# Walking through a minibinder's interface with 3-hydroxylacyl-ACP dehydratase

The starting design is a 78-residue minibinder that lays one of its strands alongside a strand of its target, 3-hydroxylacyl-ACP dehydratase from Alphaproteobacteria.

Target sequence: MLDRAGIAARIPHAGAMVLLDTVVASDGTTIHARTDSHRRPDNPLRRDGRLHAIAGSEYGAQAAAVHGPLQAGAHAVAQPGMVVSVRELNWTRARLDDIDGPLDVHATCLLATRQQLAYAFTLAHAGTTLVEGEVGIILS

Starting design: MRIRIRLRGYVIPLRLTLRKRGGRTTYDSEVLNPEEALREVRRRGELPSVIAAIDEEGEILVSFAYAPRPEDYEVIPE

Structure prediction before any mutation:
Amino acid sequence: MLDRAGIAARIPHAGAMVLLDTVVASDGTTIHARTDSHRRPDNPLRRDGRLHAIAGSEYGAQAAAVHGPLQAGAHAVAQPGMVVSVRELNWTRARLDDIDGPLDVHATCLLATRQQLAYAFTLAHAGTTLVEGEVGIILS
Amino acid sequence: MRIRIRLRGYVIPLRLTLRKRGGRTTYDSEVLNPEEALREVRRRGELPSVIAAIDEEGEILVSFAYAPRPEDYEVIPE
């Protein structure tokens, strides 16, 4: 189990933009993270005080960014990159910030090269899927 | 549908797609100039990821990695 400080050390994000609180489990192709950051008022993805389900793609992208370094070893850090695609995005509710309890973020690696990542992701609460999709990331 | 997001002197063109299949709605977002966008990230040290969707009412939803203020960007439908 990796804490928030360990997550922050492996990715370029800082401060409130570190969206994940814990890596619960991971293997060579999957990562399971957990967070309460959707409830934090300083969450930088909020607009008009609310966190929309499309922000779930950033949670998925961040899980993807942590997954590679975590598999590579204690000192590995994610390459800088940007999200360039989201596919098959869907949600069962539009608003995430008022969910009372942690979100579980699952991401599965579909492709990882030196230049790009593709991951499928879900955000769930209490076993119920709220947001899912695929995120494509290009690496610098 | 195509949109452009103007942010801090840079323009990010995106294609947004809404699909309905079997009672399920899905949304796609695609940056149309990804290699140019990455070069700008390297040059500026800052180019936020942008995720957008067009909802069933035709409203464009936008999410940015660091939440620029409303006056700091513009969404331009095409």

On the binder's third strand, Tyr27, Ser29 and Val31 form backbone hydrogen bonds with target Leu89, Val86 and Val84, respectively. The binder's first helix rests on target Met82 and Ile138, its fourth and fifth strands cover the helix around target Ile54, and a loop reaches target Pro44.

All structures and binding outcomes here come from computation rather than experiment. Each round makes swaps in the baseline, the best design so far. Residues belong to the binder unless marked as the target's.

## Round 1: V31D and Y66L

With V31D and Y66L, the design is predicted to bind far worse. Val31 both pairs with and packs against target Val84, while Tyr66 only grazes target Pro44. The variant cannot be placed reliably, so its contacts are unknown. Putting a charge against a valine is a plausible cause, though the swaps are not separated. The baseline stays.

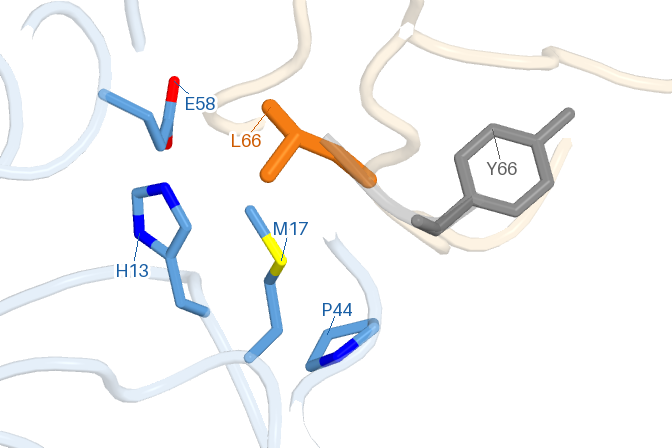
Y66L near target His13, Met17, Pro44 and Glu58, with the old side chain gray, the new one orange and target residues blue. Each close-up shows one of several predicted models, with close polar atoms joined by dashes; a bond that most other predictions lack is treated as absent in the text.

## Round 2: S29M and A67S

S29M and A67S together are predicted to bind better. Met29 keeps the backbone bond to target Val86 and, unlike serine, also packs against that residue. Ser67 trades alanine's packing on target Pro44 for a hydrogen bond to its backbone. Meanwhile, Ser49 leaves target Val83 to bond with target Glu58. Either the added hydrophobic cover or the polar contacts could explain the gain. Both swaps enter the baseline.

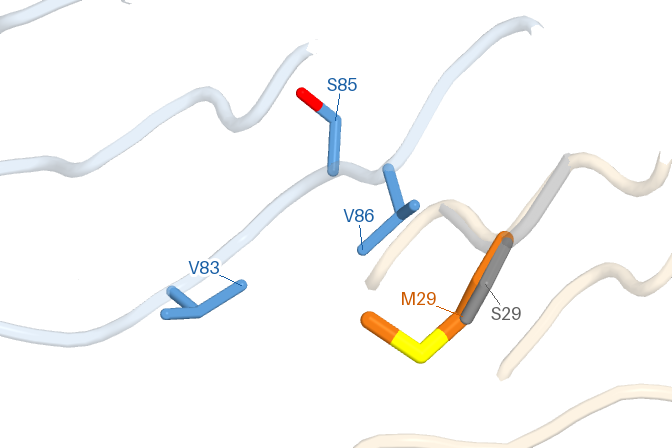
S29M beside target Val83, Ser85 and Val86.

## Round 3: D28E, P34D and S63D

The combination of D28E, P34D and S63D is expected to hurt. Glu28, like aspartate, sits near the negative charge of target Glu88. Position 34 moves from target Val84 to Ile138. Asp63 gains a salt bridge with target Arg47 and touches target Leu45, but leaves target Ile54 and Ala55. The bridge may not repay the cost of stripping water from acids near hydrophobic residues. None is kept.

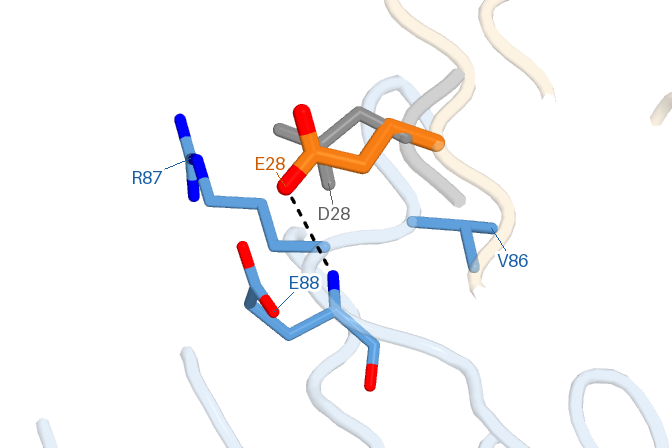
D28E beside target Val86, Arg87 and Glu88.

## Round 4: E30D and L38A

A design carrying E30D and L38A is predicted to bind more weakly. Position 30, previously hardly engaged, forms a salt bridge with target Arg87. Ala38 still meets target Ile138 but cannot match leucine's reach to target Ser140. Tyr27 also loses its packing on target Leu89, and Ser49 its bond to target Glu58. These losses may outweigh the new bridge, and the baseline stands.

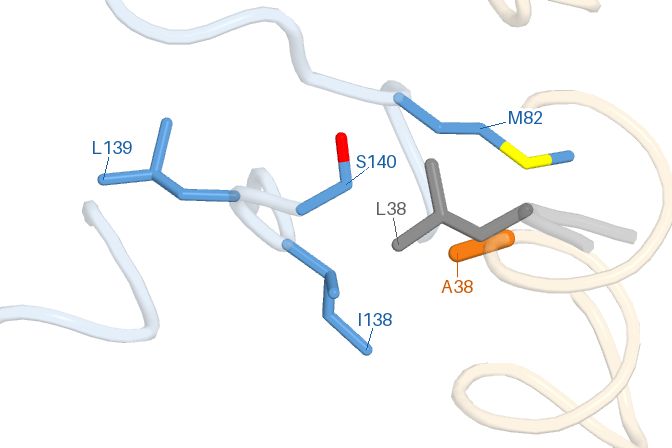
L38A among target Met82, Ile138, Leu139 and Ser140.

## Round 5: M29I, S49P and A65V

M29I, S49P and A65V are expected to hurt greatly. Ile29 retains the backbone bond to target Val86 but loses the packing. Proline lacks the hydroxyl that Ser49 offers target Glu58, so that bond disappears, and its ring may also constrain the loop. Val65 touches target Met17 as alanine does. The blame cannot be divided, and all are dropped.

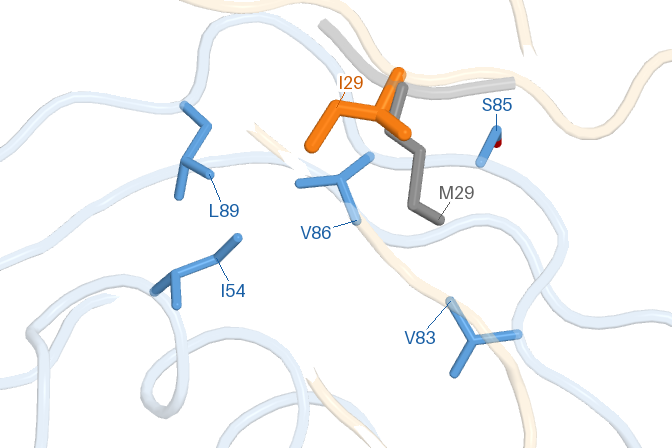
M29I near target Ile54, Val83, Val86 and Leu89.

## Round 6: A37S, I51V and Y73F

With A37S, I51V and Y73F, predicted binding is about the same. Ser37 stays on target Met82. The shorter Val51 keeps target Ser57 and exchanges target Ile54 and Val83 for Val86, perhaps an even hydrophobic trade. Phe73 lets go of target Arg47, and Ser67 loses its bond to target Pro44. The swaps are not adopted.

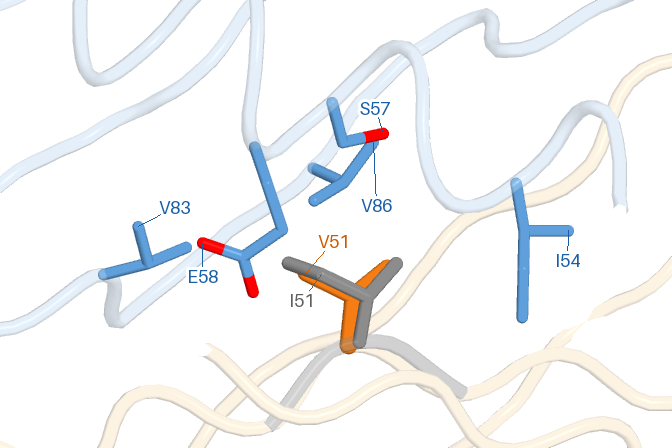
I51V among target Ile54, Ser57, Val83 and Val86.

## Round 7: S67A and P68Q

S67A with P68Q is expected to make little difference. Ala67 gives up the bond to target Pro44, but its backbone bonds with target Arg47. Position 68 remains peripheral. This hints that Met29 matters more than Ser67 in round 2, although the replacement bond could mask a loss. The baseline is unchanged.

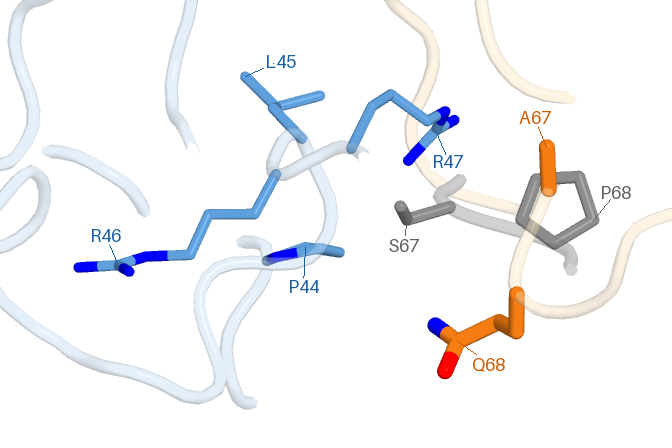
S67A and P68Q beside target Pro44, Leu45, Arg46 and Arg47.

## Round 8: A53L and S63Q

After A53L and S63Q, the design is predicted to bind worse. Leu53 packs against target Ile54 and Trp91, where alanine hardly reaches. Gln63 leaves target Ile54 and Ala55 for the backbone of target Leu45. Ile51 loses target Ser57 and Val83, suggesting that the added bulk displaces existing packing. Both swaps are discarded.

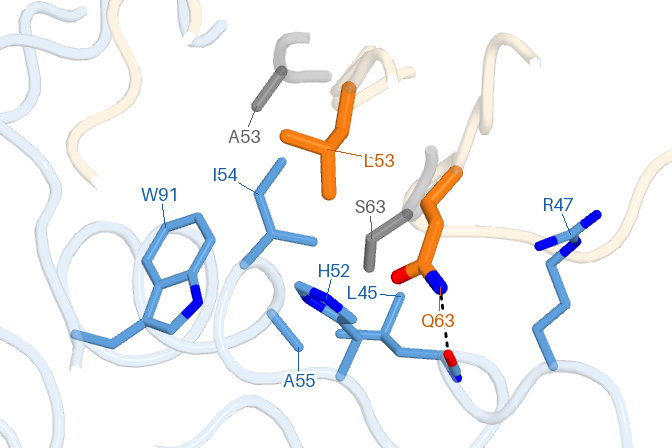
S63Q and A53L near target Leu45, Ile54, Ala55 and Trp91.

## Round 9: R24E and A52L

R24E and A52L are expected to hurt. Reversing the charge at position 24 removes a salt bridge with target Glu88, and Glu24 lies against target Asn90 and Thr92 instead. Leu52 gains packing on target Ile54 as Ile51 loses it. Either the missing bridge or this displacement could be responsible. The baseline stays.

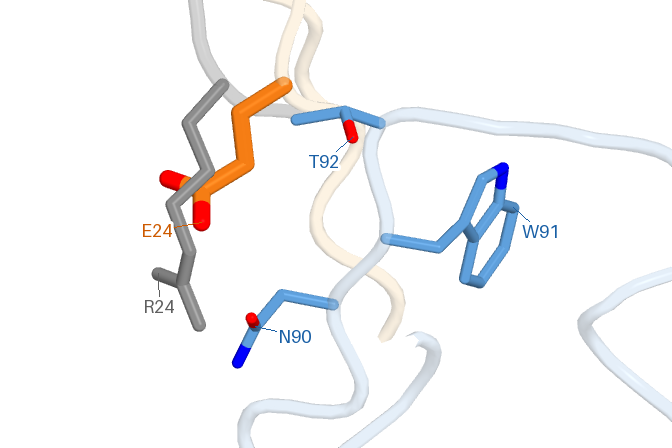
R24E near target Asn90, Trp91 and Thr92, with the old binder laid onto the new pose.

## Round 10: T26I and S63Q

T26I plus S63Q leaves predicted binding roughly level. Ile26 keeps target Glu88 and adds target Asn90. Gln63 reaches target Leu45 and this time retains target Ile54 and Ala55, so glutamine can apparently fit here. Lost packing on target Arg87 and Arg47 may offset the additions. Neither swap carries forward.

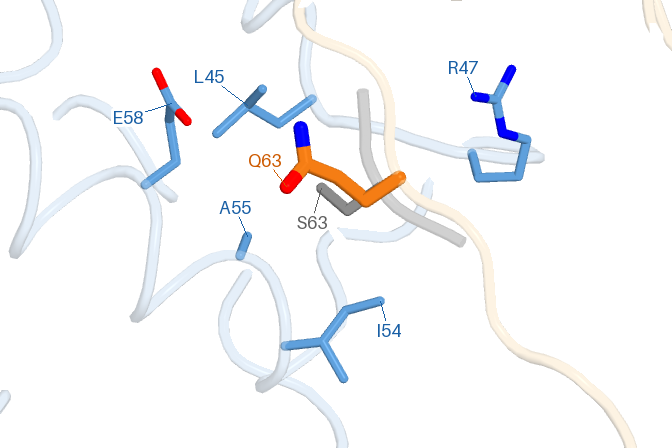
S63Q among target Leu45, Arg47, Ile54 and Ala55.

## Round 11: M29I and P68Q

With M29I and P68Q, the binder is predicted to bind more weakly. Ile29 preserves both kinds of contact with target Val86, and Gln68 has no lasting partner. Elsewhere, Ile51 loses target Val83, Leu61 loses target Ile54, and Ser67 loses its bond to target Pro44. Since P68Q is tolerated in round 7, suspicion falls on isoleucine, whose branched shape may fit less easily than flexible methionine. Both are dropped.

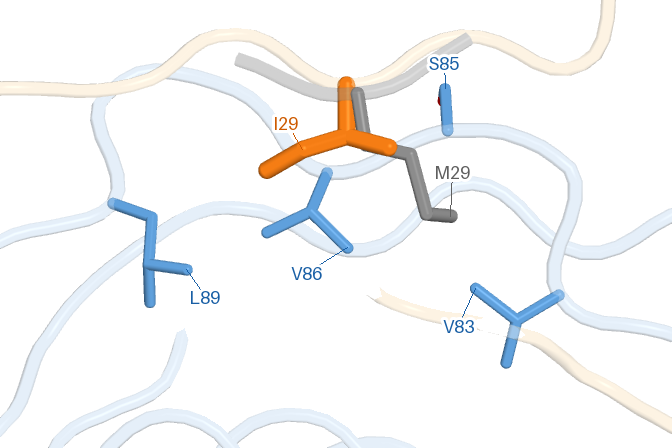
M29I beside target Val83, Ser85, Val86 and Leu89.

## Round 12: T26I, A37S and S63Q

T26I, A37S and S63Q are predicted to bind about as well as the baseline. Contacts resemble round 10, with Gln63 also bonding to the backbone of target Leu45. Ser37 still touches target Met82. Only A37S distinguishes the two rounds, so serine seems an adequate substitute for alanine here. The baseline is retained.

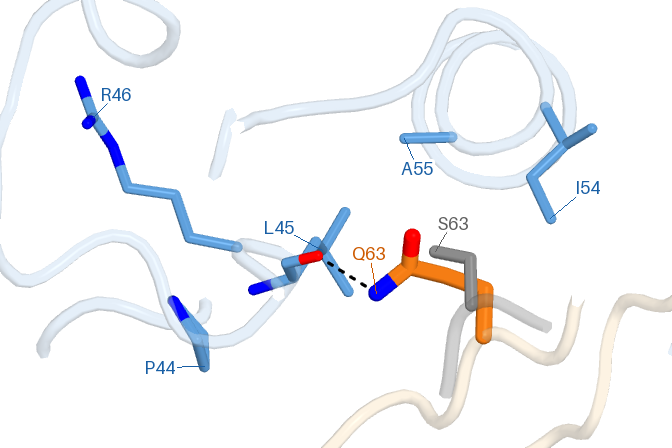
S63Q near target Pro44, Leu45, Ile54 and Ala55.

## Round 13: Y27L and S67A

Pairing Y27L with S67A is expected to hurt. Leu27 holds on to target Leu89 but loses tyrosine's contact with target Trp91. Ala67 rests on target Pro44 without a hydrogen bond, and Ile51 slips off target Ile54 and Val83. Because S67A is tolerated in round 7, uncovering the tryptophan is a reasonable, unproven explanation. Neither is kept.

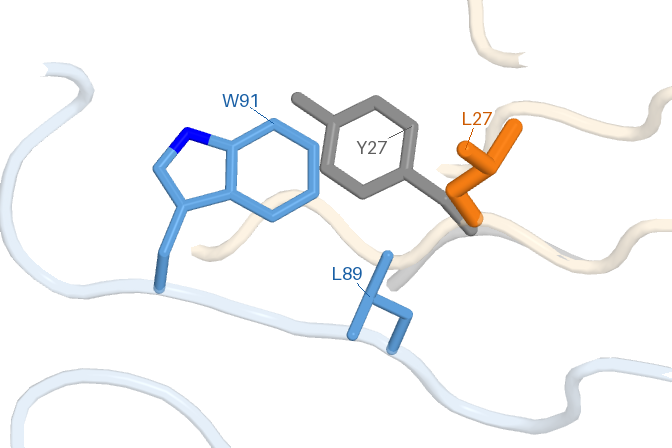
Y27L beside target Leu89 and Trp91.

## Round 14: M29E, V62Y and S67V

M29E, V62Y and S67V give a design predicted to bind worse. Glu29 keeps the backbone bond to target Val86 but stops packing there, as might be expected of a charge beside a hydrophobic surface. Tyr62 remains marginal, and Val67 loses the bond to target Pro44. The whole binder also shifts, which blurs individual effects. The baseline stands.

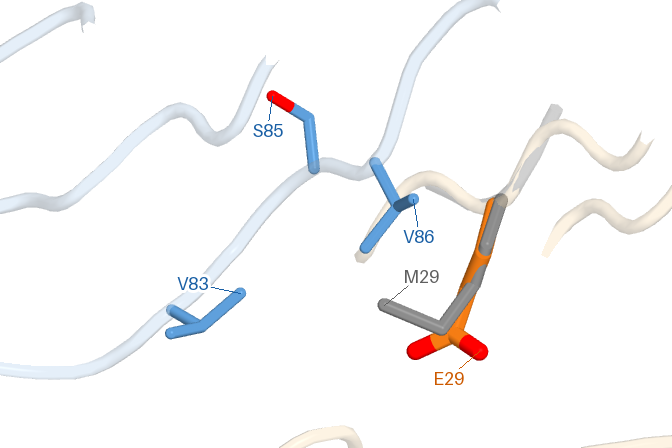
M29E beside target Val83, Ser85 and Val86.

## Round 15: Y27V, I54V and A65S

With Y27V, I54V and A65S, the design is predicted to bind more tightly. Val27 keeps the backbone bond and packs against both target Leu89 and Trp91, so an aromatic ring appears unnecessary. Binder position 54 has no stable target contact before or after, and Ser65 stays on target Met17. These unchanged contacts do not explain the gain. Valine's preference for strands might contribute, but no swap is isolated. All three join the baseline.

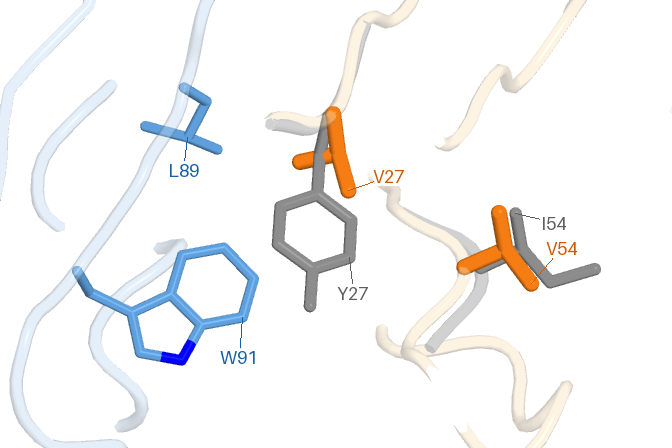
Y27V and I54V, shown with target Leu89 and Trp91.

## Round 16: V27K and G45R

V27K and G45R are expected to hurt. Lys27 preserves valine's contacts but brings a charge to target Leu89 and Trp91, which may be costly. Arg45 finds no steady partner, whereas glycine brushes target Pro80. Leu61 and Ser63 also come away from target Ile54. The swaps are discarded.

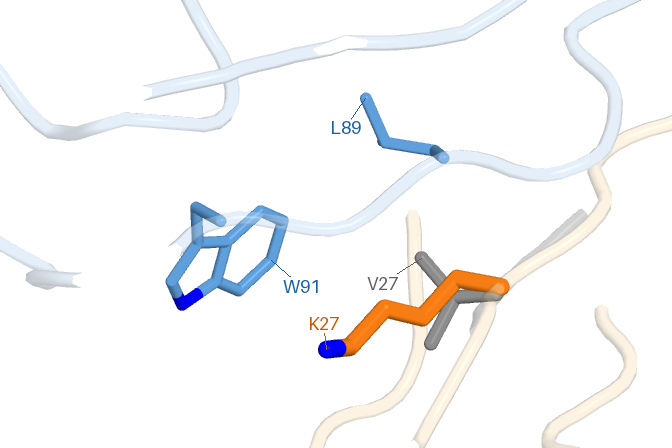
V27K beside target Leu89 and Trp91.

## The final design and what the target favors

The best design comes from round 15 and is predicted to bind far better than the start, with a confidently modelled interface. It carries Y27V, S29M, I54V, A65S and A67S.

Final design: MRIRIRLRGYVIPLRLTLRKRGGRTTVDMEVLNPEEALREVRRRGELPSVIAAVDEEGEILVSFSYSPRPEDYEVIPE

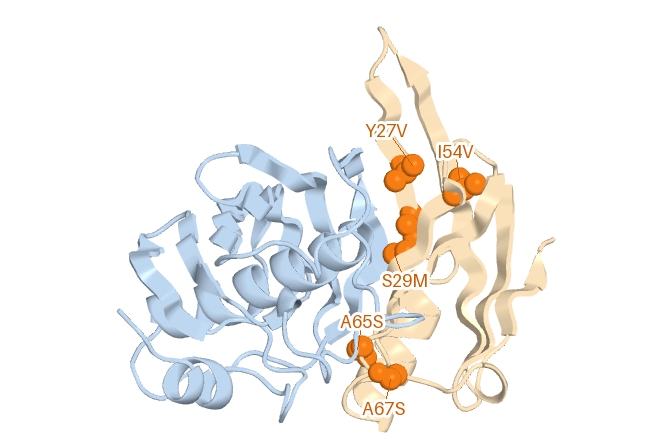
The final complex, with the target pale blue, the binder pale orange and side chains that differ from the start as orange spheres.

The predictions favor a binder strand paired with target Val84, Val86 and Leu89, with hydrophobic side chains covering the seam: valine at 31, methionine at 29, and at 27 an uncharged residue, such as valine, that meets both target Leu89 and Trp91. Shape seems to matter too, since designs with Ile29 or Leu27 fare worse.

Around that strand, they favor Leu38 against target Ile138 and Ser140, Ser49 within bonding reach of target Glu58, and isoleucine or valine at 51 beside the target helix. Position 37 accepts alanine or serine, and position 63 serine or glutamine. Small residues suit 65 and 67, near target Met17 and Pro44.

They disfavor charges at 27, 29, 31 and 63, proline at 49, and extra bulk at 52 or 53. These lessons are inferred from grouped swaps, but a pattern recurs: a new salt bridge or packing contact is not expected to help when the surrounding hydrophobic fit is lost.